Researcher: The target is a DUF4468 domain-containing protein from Bacteroidota.

Target sequence: MRIVETWSTKQFKTTIYAMERWHYVEFEAGPMKQGFKFMKDAHPAPADVKSALTAEFLDGVYTIFNQMYVNFKDHIGK

Starting minibinder sequence: SEAEARRLILRLQRALLGDEIVDFEAAFFPEHDVYAASARDPKGPEGNSAQVVYDARTREAIAILDRPDGSFSIHKRRFSPSD

Predicted starting complex, target first:
């Protein structure tokens, strides 16, 4: 497993890992993480993975992080 | 403010990790006025990391200190207005 690319915005950090049969994309915001496998059959290069990370998809990632925060606060922060 | 939140988070992270920290990242959730941040000490895989959730409305932070053996501890901090 090898880091191909990583970058951050004010919403979250994104990292693309290269593995034998897929790319693994990880999103991180503090203690919260989301991960997605992109099979190399459909997404053979990192550029193909980045093309799949549309604004709509990333908005969904951010929305889920907001809900993860609520769950974290309500159960871990108490 | 963002600058104040960053300063307070970094102060807590330095208290947990030591003065030399690396890889600081922060995300902002404006719906909740919350900052979620991470950083690590410079020891790489043999070092600790600290993830923080800071609620700017309450001035309360929750930090998770992760250790390389997989154990963790939870640290809570409330910042006074004078901090």
């Amino acid at each position: 497993m090898r880091i191909v690319e990583t970058w951050s915005t004010k919403q979250f950090k994104t990292t693309i890992y290269a593995m034998e049969r897929w790319h693994y994309v990880e999103f991180e915001a503090g203690p919260m993480k989301q991960g997605f496998k992109f099979m190399k059959d459909a997404h053979p290069a990192p550029a193909d993975v980045k093309s799949a990370l549309t604004a709509e998809f990333l908005d969904g990632v951010y929305t889920i992080f907001n809900q993860m925060y609520v769950n974290f606060k309500d159960h871990i922060g108490k | 403010s963002e600058a104040e939140a960053r300063r307070l988070i970094l102060r807590l992270q330095r208290a947990l990790l030591g003065d030399e920290i690396v890889d600081f990242e922060a995300a902002f959730f404006p719906e909740h006025d919350v900052y979620a941040a991470s950083a690590r000490d410079p020891k790489g895989p043999e070092g600790n990391s600290a993830q923080v959730v800071y609620d700017a409305r309450t001035r309360e932070a929750i930090a998770i200190l992760d250790r390389p053996d997989g154990s963790f501890s939870i640290h809570k901090r409330r910042f006074s207005p004078s901090d």

Modeller: Every structure and outcome here is a computed prediction, and none is a laboratory measurement.

Researcher: What does the binder substitution A36V do?

Modeller: Computed binding stays about level, so alanine remains. On the binder's second strand, A36 rests against target A29. The larger valine also reaches target G30, while binder F29 trades its contact with target A29 for one with Y69.

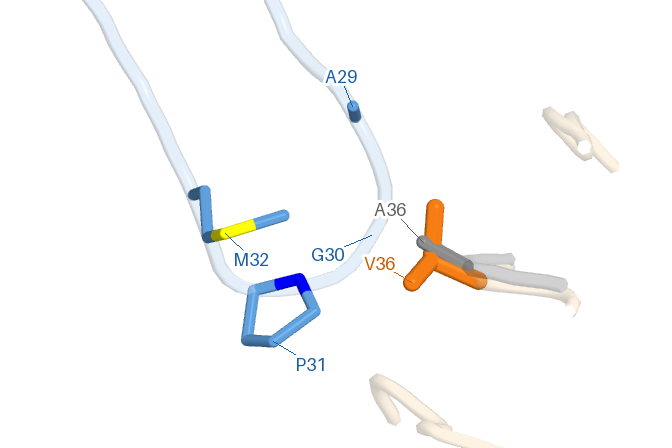
A36V beside target A29, G30, P31 and M32, with the old side chain gray, the new one orange and target residues blue. Here and below, any dashes link polar atoms that lie close in one sampled model; a bond that most other predictions lack is treated as absent in the text.

Researcher: What about F28Y, on the first strand?

Modeller: It comes out ahead in the prediction and becomes the best design so far. Either residue makes a backbone-to-backbone hydrogen bond with target K10 and another from its backbone to target Y62. Those contacts are unchanged, so they do not explain why the added hydroxyl helps.

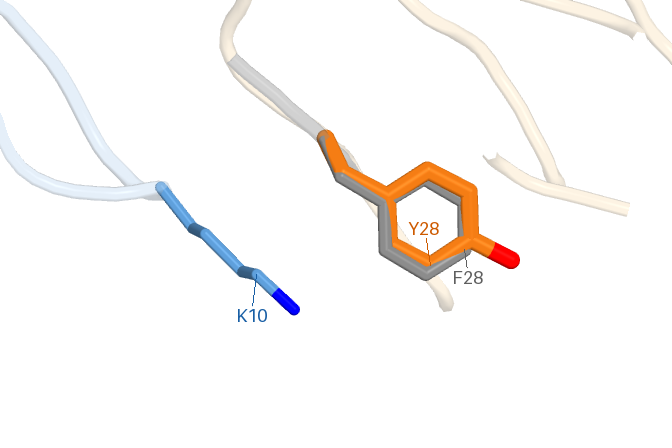
F28Y beside target K10.

Researcher: The next step combines F29Y and Q51N. How does it fare?

Modeller: Computed binding goes up, and both are carried forward. Binder F29 sits among target A29, M32, Y62, F65 and N66. Tyrosine gives up M32 but touches target Q11 and hydrogen-bonds to its backbone. Nearby, binder E31 and H32 gain hydrogen bonds to target Y62 and N66 respectively, while binder Y28 loses its bond to Y62. On the third strand, N51 touches target G30 and P31 as glutamine did. The new polar network is a plausible cause, but neither substitution can take sole credit.

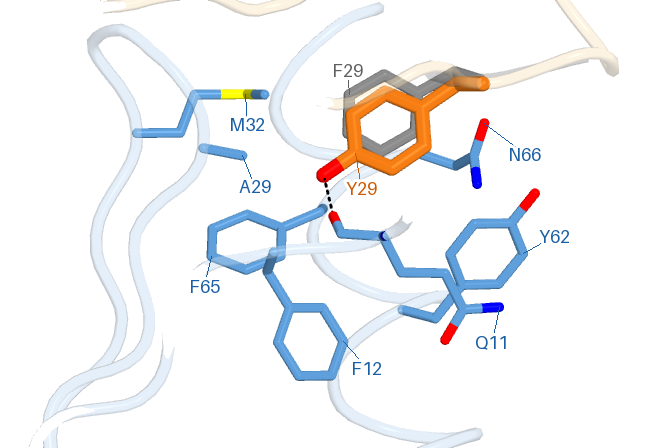
F29Y among target Q11, A29, M32, Y62, F65 and N66.

Researcher: And E25Y, also on the first strand?

Modeller: This variant comes out ahead in the prediction and is now the best design so far. Glutamate hydrogen-bonds to target S8 and leans on K13. Tyrosine lies against target S8, F12 and K13 and hydrogen-bonds to the backbone of T9, F12 and K13. A broad ring with a polar tip seems to suit this stretch, offering both packing surface and a partner for backbone groups.

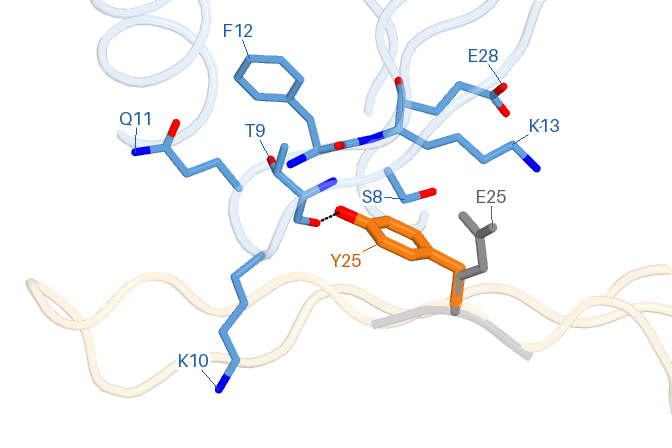
E25Y beside target S8, T9, F12 and K13.

Researcher: What happens with A36S?

Modeller: Computed binding goes down, so A36 stays. Serine keeps the contact with target A29 and adds a hydrogen bond to its backbone. Perhaps that bond does not repay the cost of taking a hydroxyl out of water, a cost that alanine and valine avoid.

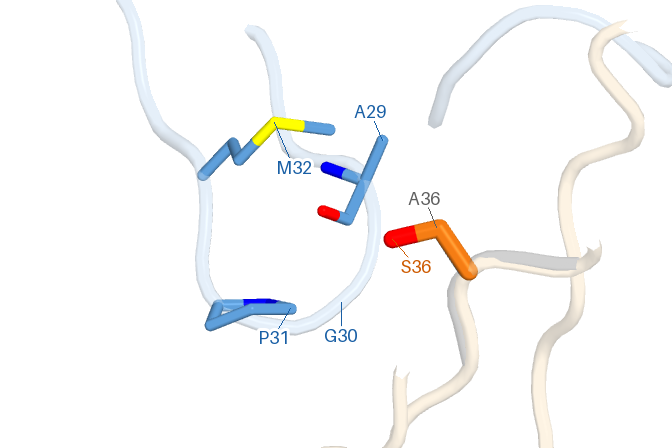
A36S beside target A29, G30, P31 and M32.

Researcher: How does I62F, on the fourth strand, compare?

Modeller: It falls behind in the prediction and is dropped. Phenylalanine meets target F72 and G77 just as isoleucine does, while binder Y25 loses its hydrogen bond to the target K13 backbone. The bulkier ring finds no new partner and may shift how the binder sits.

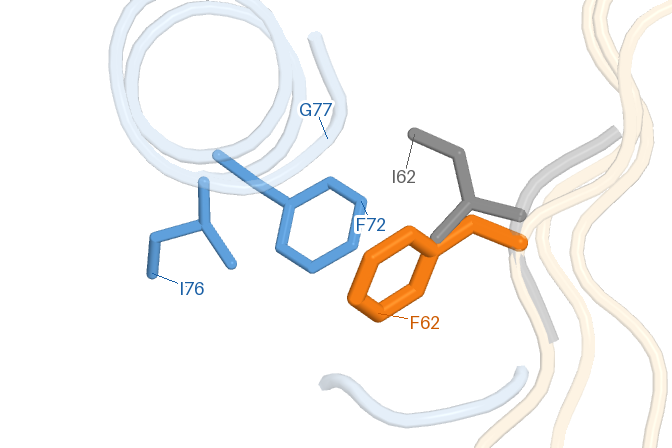
I62F beside target F72, I76 and G77.

Researcher: What does D55M do on the third strand?

Modeller: The prediction is essentially unchanged, and D55 is retained. Aspartate forms a salt bridge with target K73, whereas methionine lies against target Y69 and K73. Binder K76 gains a hydrogen bond to the target G77 backbone, but binder E31 stops packing against target Y62 and binder H32 loses its bond to target N66. The gains and losses appear to cancel.

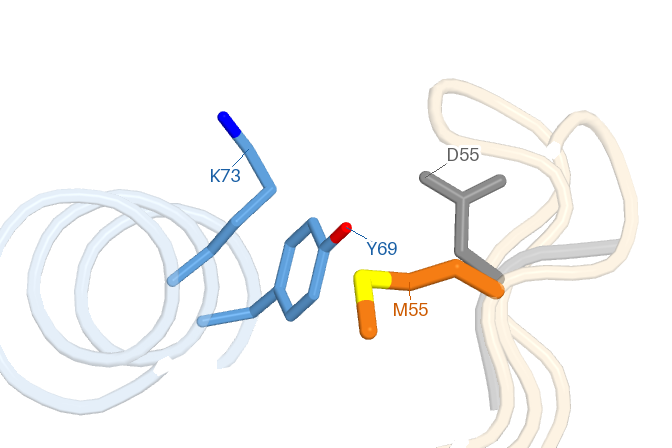
D55M beside target Y69 and K73.

Researcher: And I62V?

Modeller: Computed binding holds about steady, so isoleucine stays. Valine is one carbon smaller yet still reaches target F72 and G77. Taken with the phenylalanine result, this suggests that a modest branched side chain is enough here.

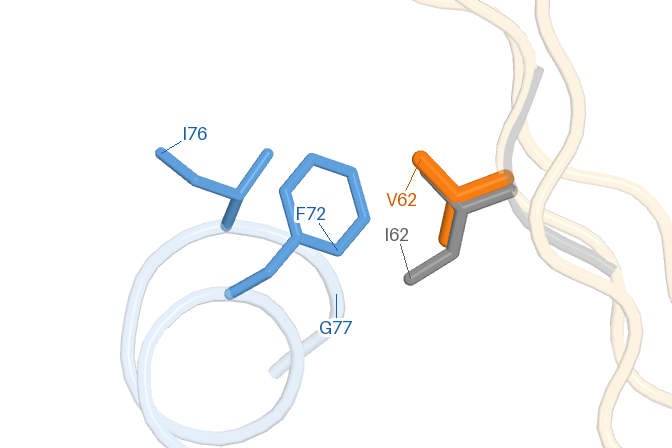
I62V beside target F72, I76 and G77.

Researcher: What about K76E, on the fifth strand?

Modeller: It comes out far behind in the prediction and is discarded. Lysine hydrogen-bonds to the backbone of K78, the last residue of the target chain shown. With glutamate, the binder has no reliable predicted placement. Glutamate cannot donate that bond, and its negative charge may be unwelcome near the chain's end, though that is only an inference.

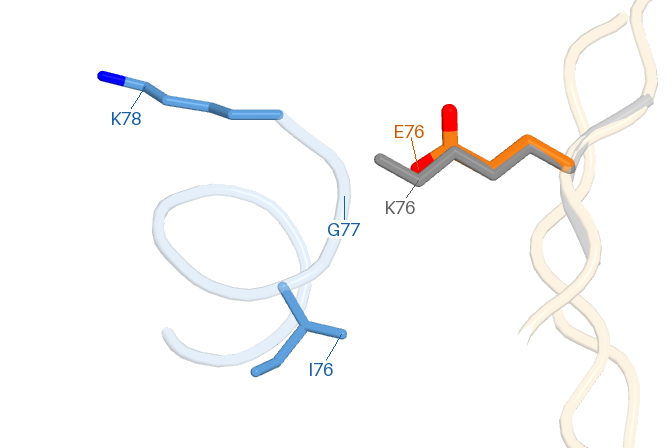
K76E laid onto the earlier design's pose, beside target I76, G77 and K78.

Researcher: How do Y25R and V53A do together?

Modeller: Computed binding drops steeply, and neither is kept. The complex is too uncertain to show new contacts. The pair removes the ring lying against target S8, F12 and K13, and trims a third-strand valine nestled among target P31, Y69 and F72. Either loss could matter, and this step cannot separate them.

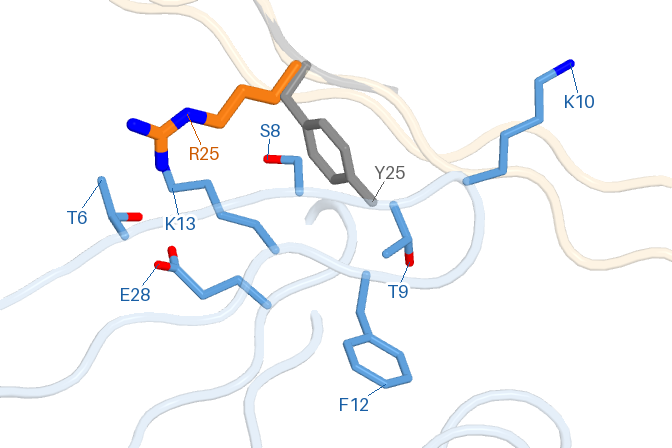
Y25R laid onto the earlier design's pose, near target S8, T9, F12 and K13.

Researcher: What does A27K do on the first strand?

Modeller: It lands far behind in the prediction, so alanine stays. A27 sits against target Q11. Lysine instead forms a salt bridge with target D59 and a hydrogen bond with T63, and binder E60 pairs with target K73. Meanwhile, binder Y25 loses its contact with target S8 and its bonds to the T9 and F12 backbone. The long side chain probably cannot fit where alanine does, and dislodges the strand.

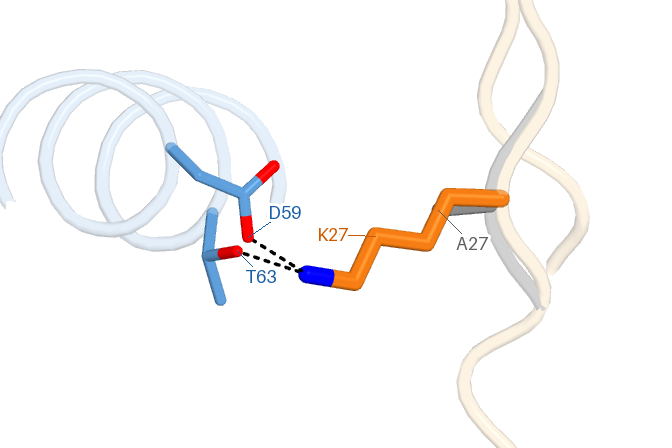
A27K near target D59 and T63, with the old binder laid onto the new pose.

Researcher: What about a step pairing Y29F with E31N?

Modeller: Computed binding goes down, and the pair is set aside. Without its hydroxyl, binder residue 29 loses target Q11 and returns to M32. In the adjoining loop, E31 hydrogen-bonds to target Y62 and rests on it, whereas N31 only grazes target N66. Binder H32 loses its bond to N66, although binder Y28 regains its bond to Y62. This supports a role for the polar network without isolating either substitution.

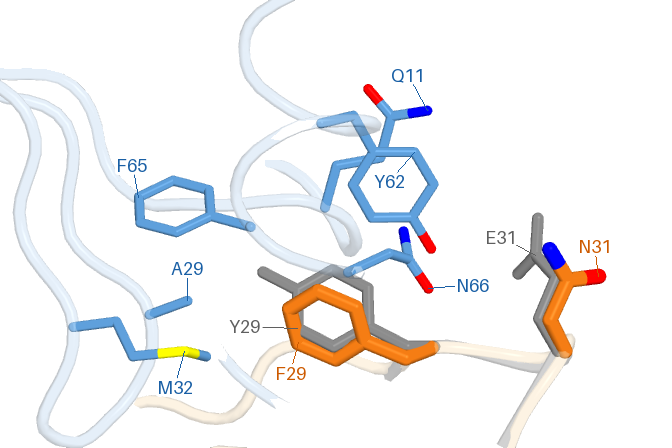
Y29F and E31N among target Q11, A29, M32, Y62, F65 and N66.

Researcher: And N51T with D55Y?

Modeller: That variant comes out far behind in the prediction and is not carried forward. Threonine keeps asparagine's contacts with target G30 and P31. Tyrosine replaces the salt bridge to target K73 with packing against Y69 and K73 and hydrogen bonds to their backbone. Binder H32 leaves target N66 and Y69 for V70, while binder Y29 and A36 now touch Y69. The large ring may disturb the fit along this target helix, but threonine could share the blame.

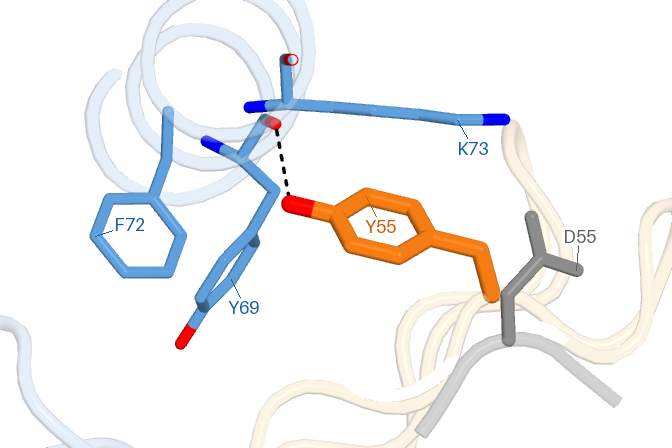
D55Y beside target Y69, F72 and K73.

Researcher: How does V34E, on the second strand, fare?

Modeller: Computed binding falls sharply, so valine remains. V34 lies against target Y69. With glutamate, the binder adopts a different pose, in which E34 forms a salt bridge with target R2. A charge is probably poorly tolerated against that aromatic ring, and the new salt bridge does not compensate.

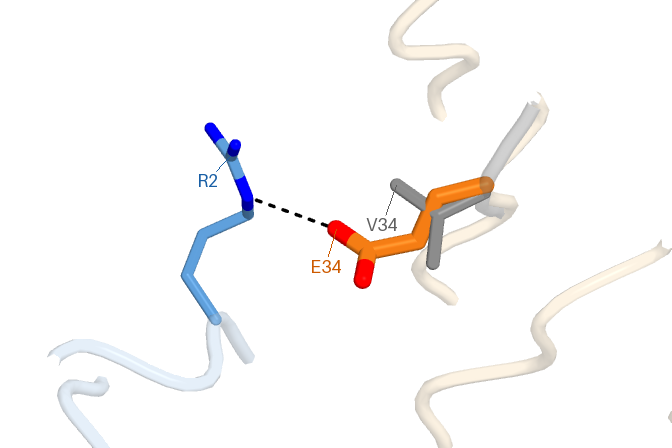
V34E near target R2, with the old binder laid onto the new pose.

Researcher: What does N51H do?

Modeller: It roughly ties with the best design so far in the prediction, and N51 stays. Histidine keeps the contacts with target G30 and P31, and both it and binder S38 gain hydrogen bonds to the G30 backbone. The contacts do not explain why those bonds bring no benefit.

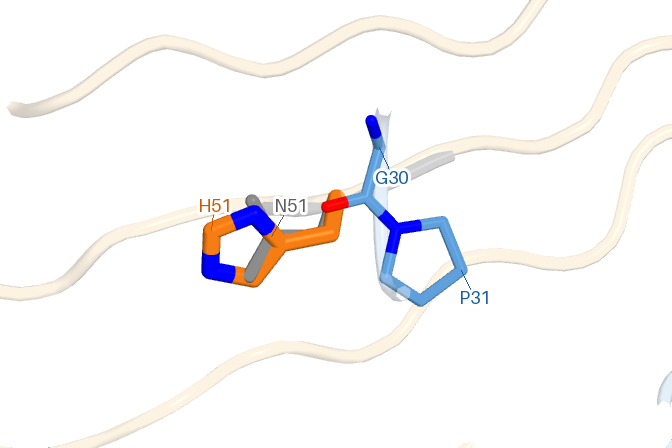
N51H beside target G30 and P31.

Researcher: What happens when Y25E accompanies I62V?

Modeller: Computed binding goes down a long way, and both are rejected. Valine still touches target F72 and G77, but glutamate offers only a hydrogen bond to target S8 in place of tyrosine's packing and backbone bonds. Binder Y29 shifts its packing from target Q11 to M32, and binder E31 loses target Y62, which binder Y28 regains. Since I62V alone makes little difference, losing Y25 is the likely cause.

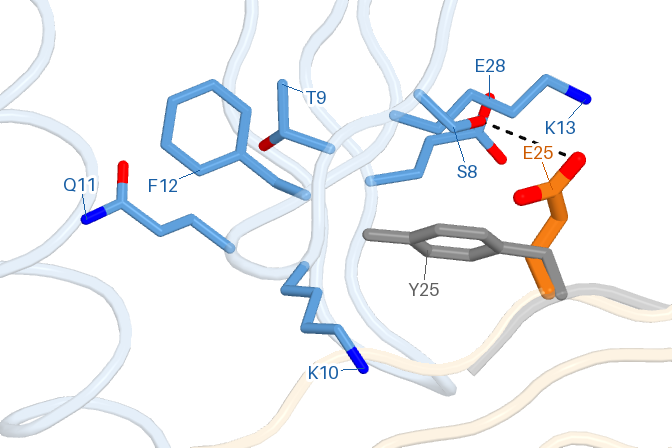
Y25E beside target S8, T9, F12 and K13.

Researcher: And H32D, in the loop after the first strand?

Modeller: The prediction puts it far behind, so histidine is kept. H32 hydrogen-bonds to target N66 and rests against Y69, while the aspartate variant yields no trustworthy pose. Shorter, negatively charged and lacking a ring, aspartate probably cannot fill both roles.

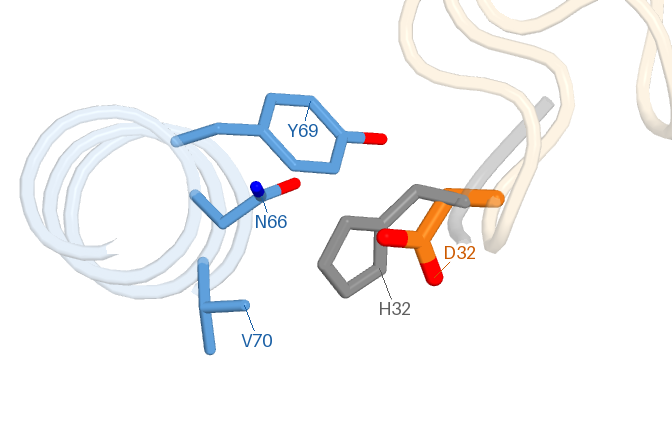
H32D laid onto the earlier design's pose, beside target N66, Y69 and V70.

Researcher: Which design is best overall?

Modeller: The one carrying E25Y, F28Y, F29Y and Q51N. It comes out far ahead of the start in the prediction, with a confidently modelled interface.

Final sequence: SEAEARRLILRLQRALLGDEIVDFYAAYYPEHDVYAASARDPKGPEGNSANVVYDARTREAIAILDRPDGSFSIHKRRFSPSD

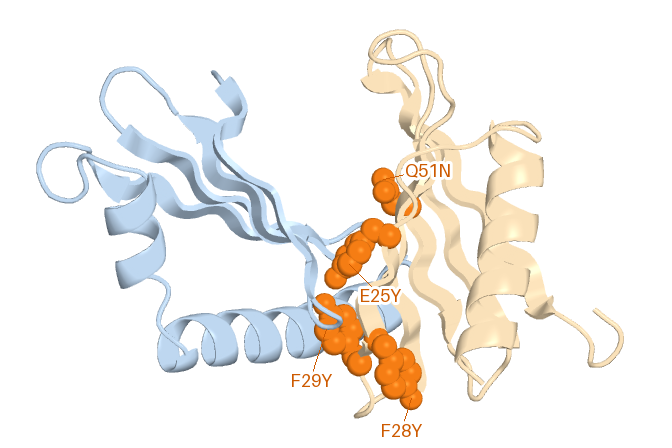
The whole final complex, with the target pale blue, the binder pale orange and side chains that differ from the start as orange spheres.

Researcher: So what does this target want from a binder?

Modeller: The predictions favor a tyrosine-rich first strand. Binder Y25 combines packing with backbone hydrogen bonds along target S8 to K13. Binder Y28 pairs with the target K10 backbone and is preferred to phenylalanine for reasons that remain unclear. Binder Y29 spans target Q11 and the helix bearing Y62 and N66, supported by binder E31 and H32, though the evidence for Y29 and E31 comes from paired substitutions.

Across the binder's sheet, they favor compact nonpolar side chains: A27 against target Q11, V34 against Y69, alanine or valine at 36 against A29, and isoleucine or valine at 62 against F72, which binder V53 and I64 also touch. Lysine suits binder position 76, by the target's chain end. There is some freedom at binder 51, for asparagine or histidine, and at 55, for aspartate or methionine.

They disfavor acidic residues at binder positions 25, 32, 34 and 76, lysine at 27, serine at 36 and phenylalanine at 62. An added hydrogen bond or salt bridge does not by itself raise computed binding, especially when existing contacts are displaced.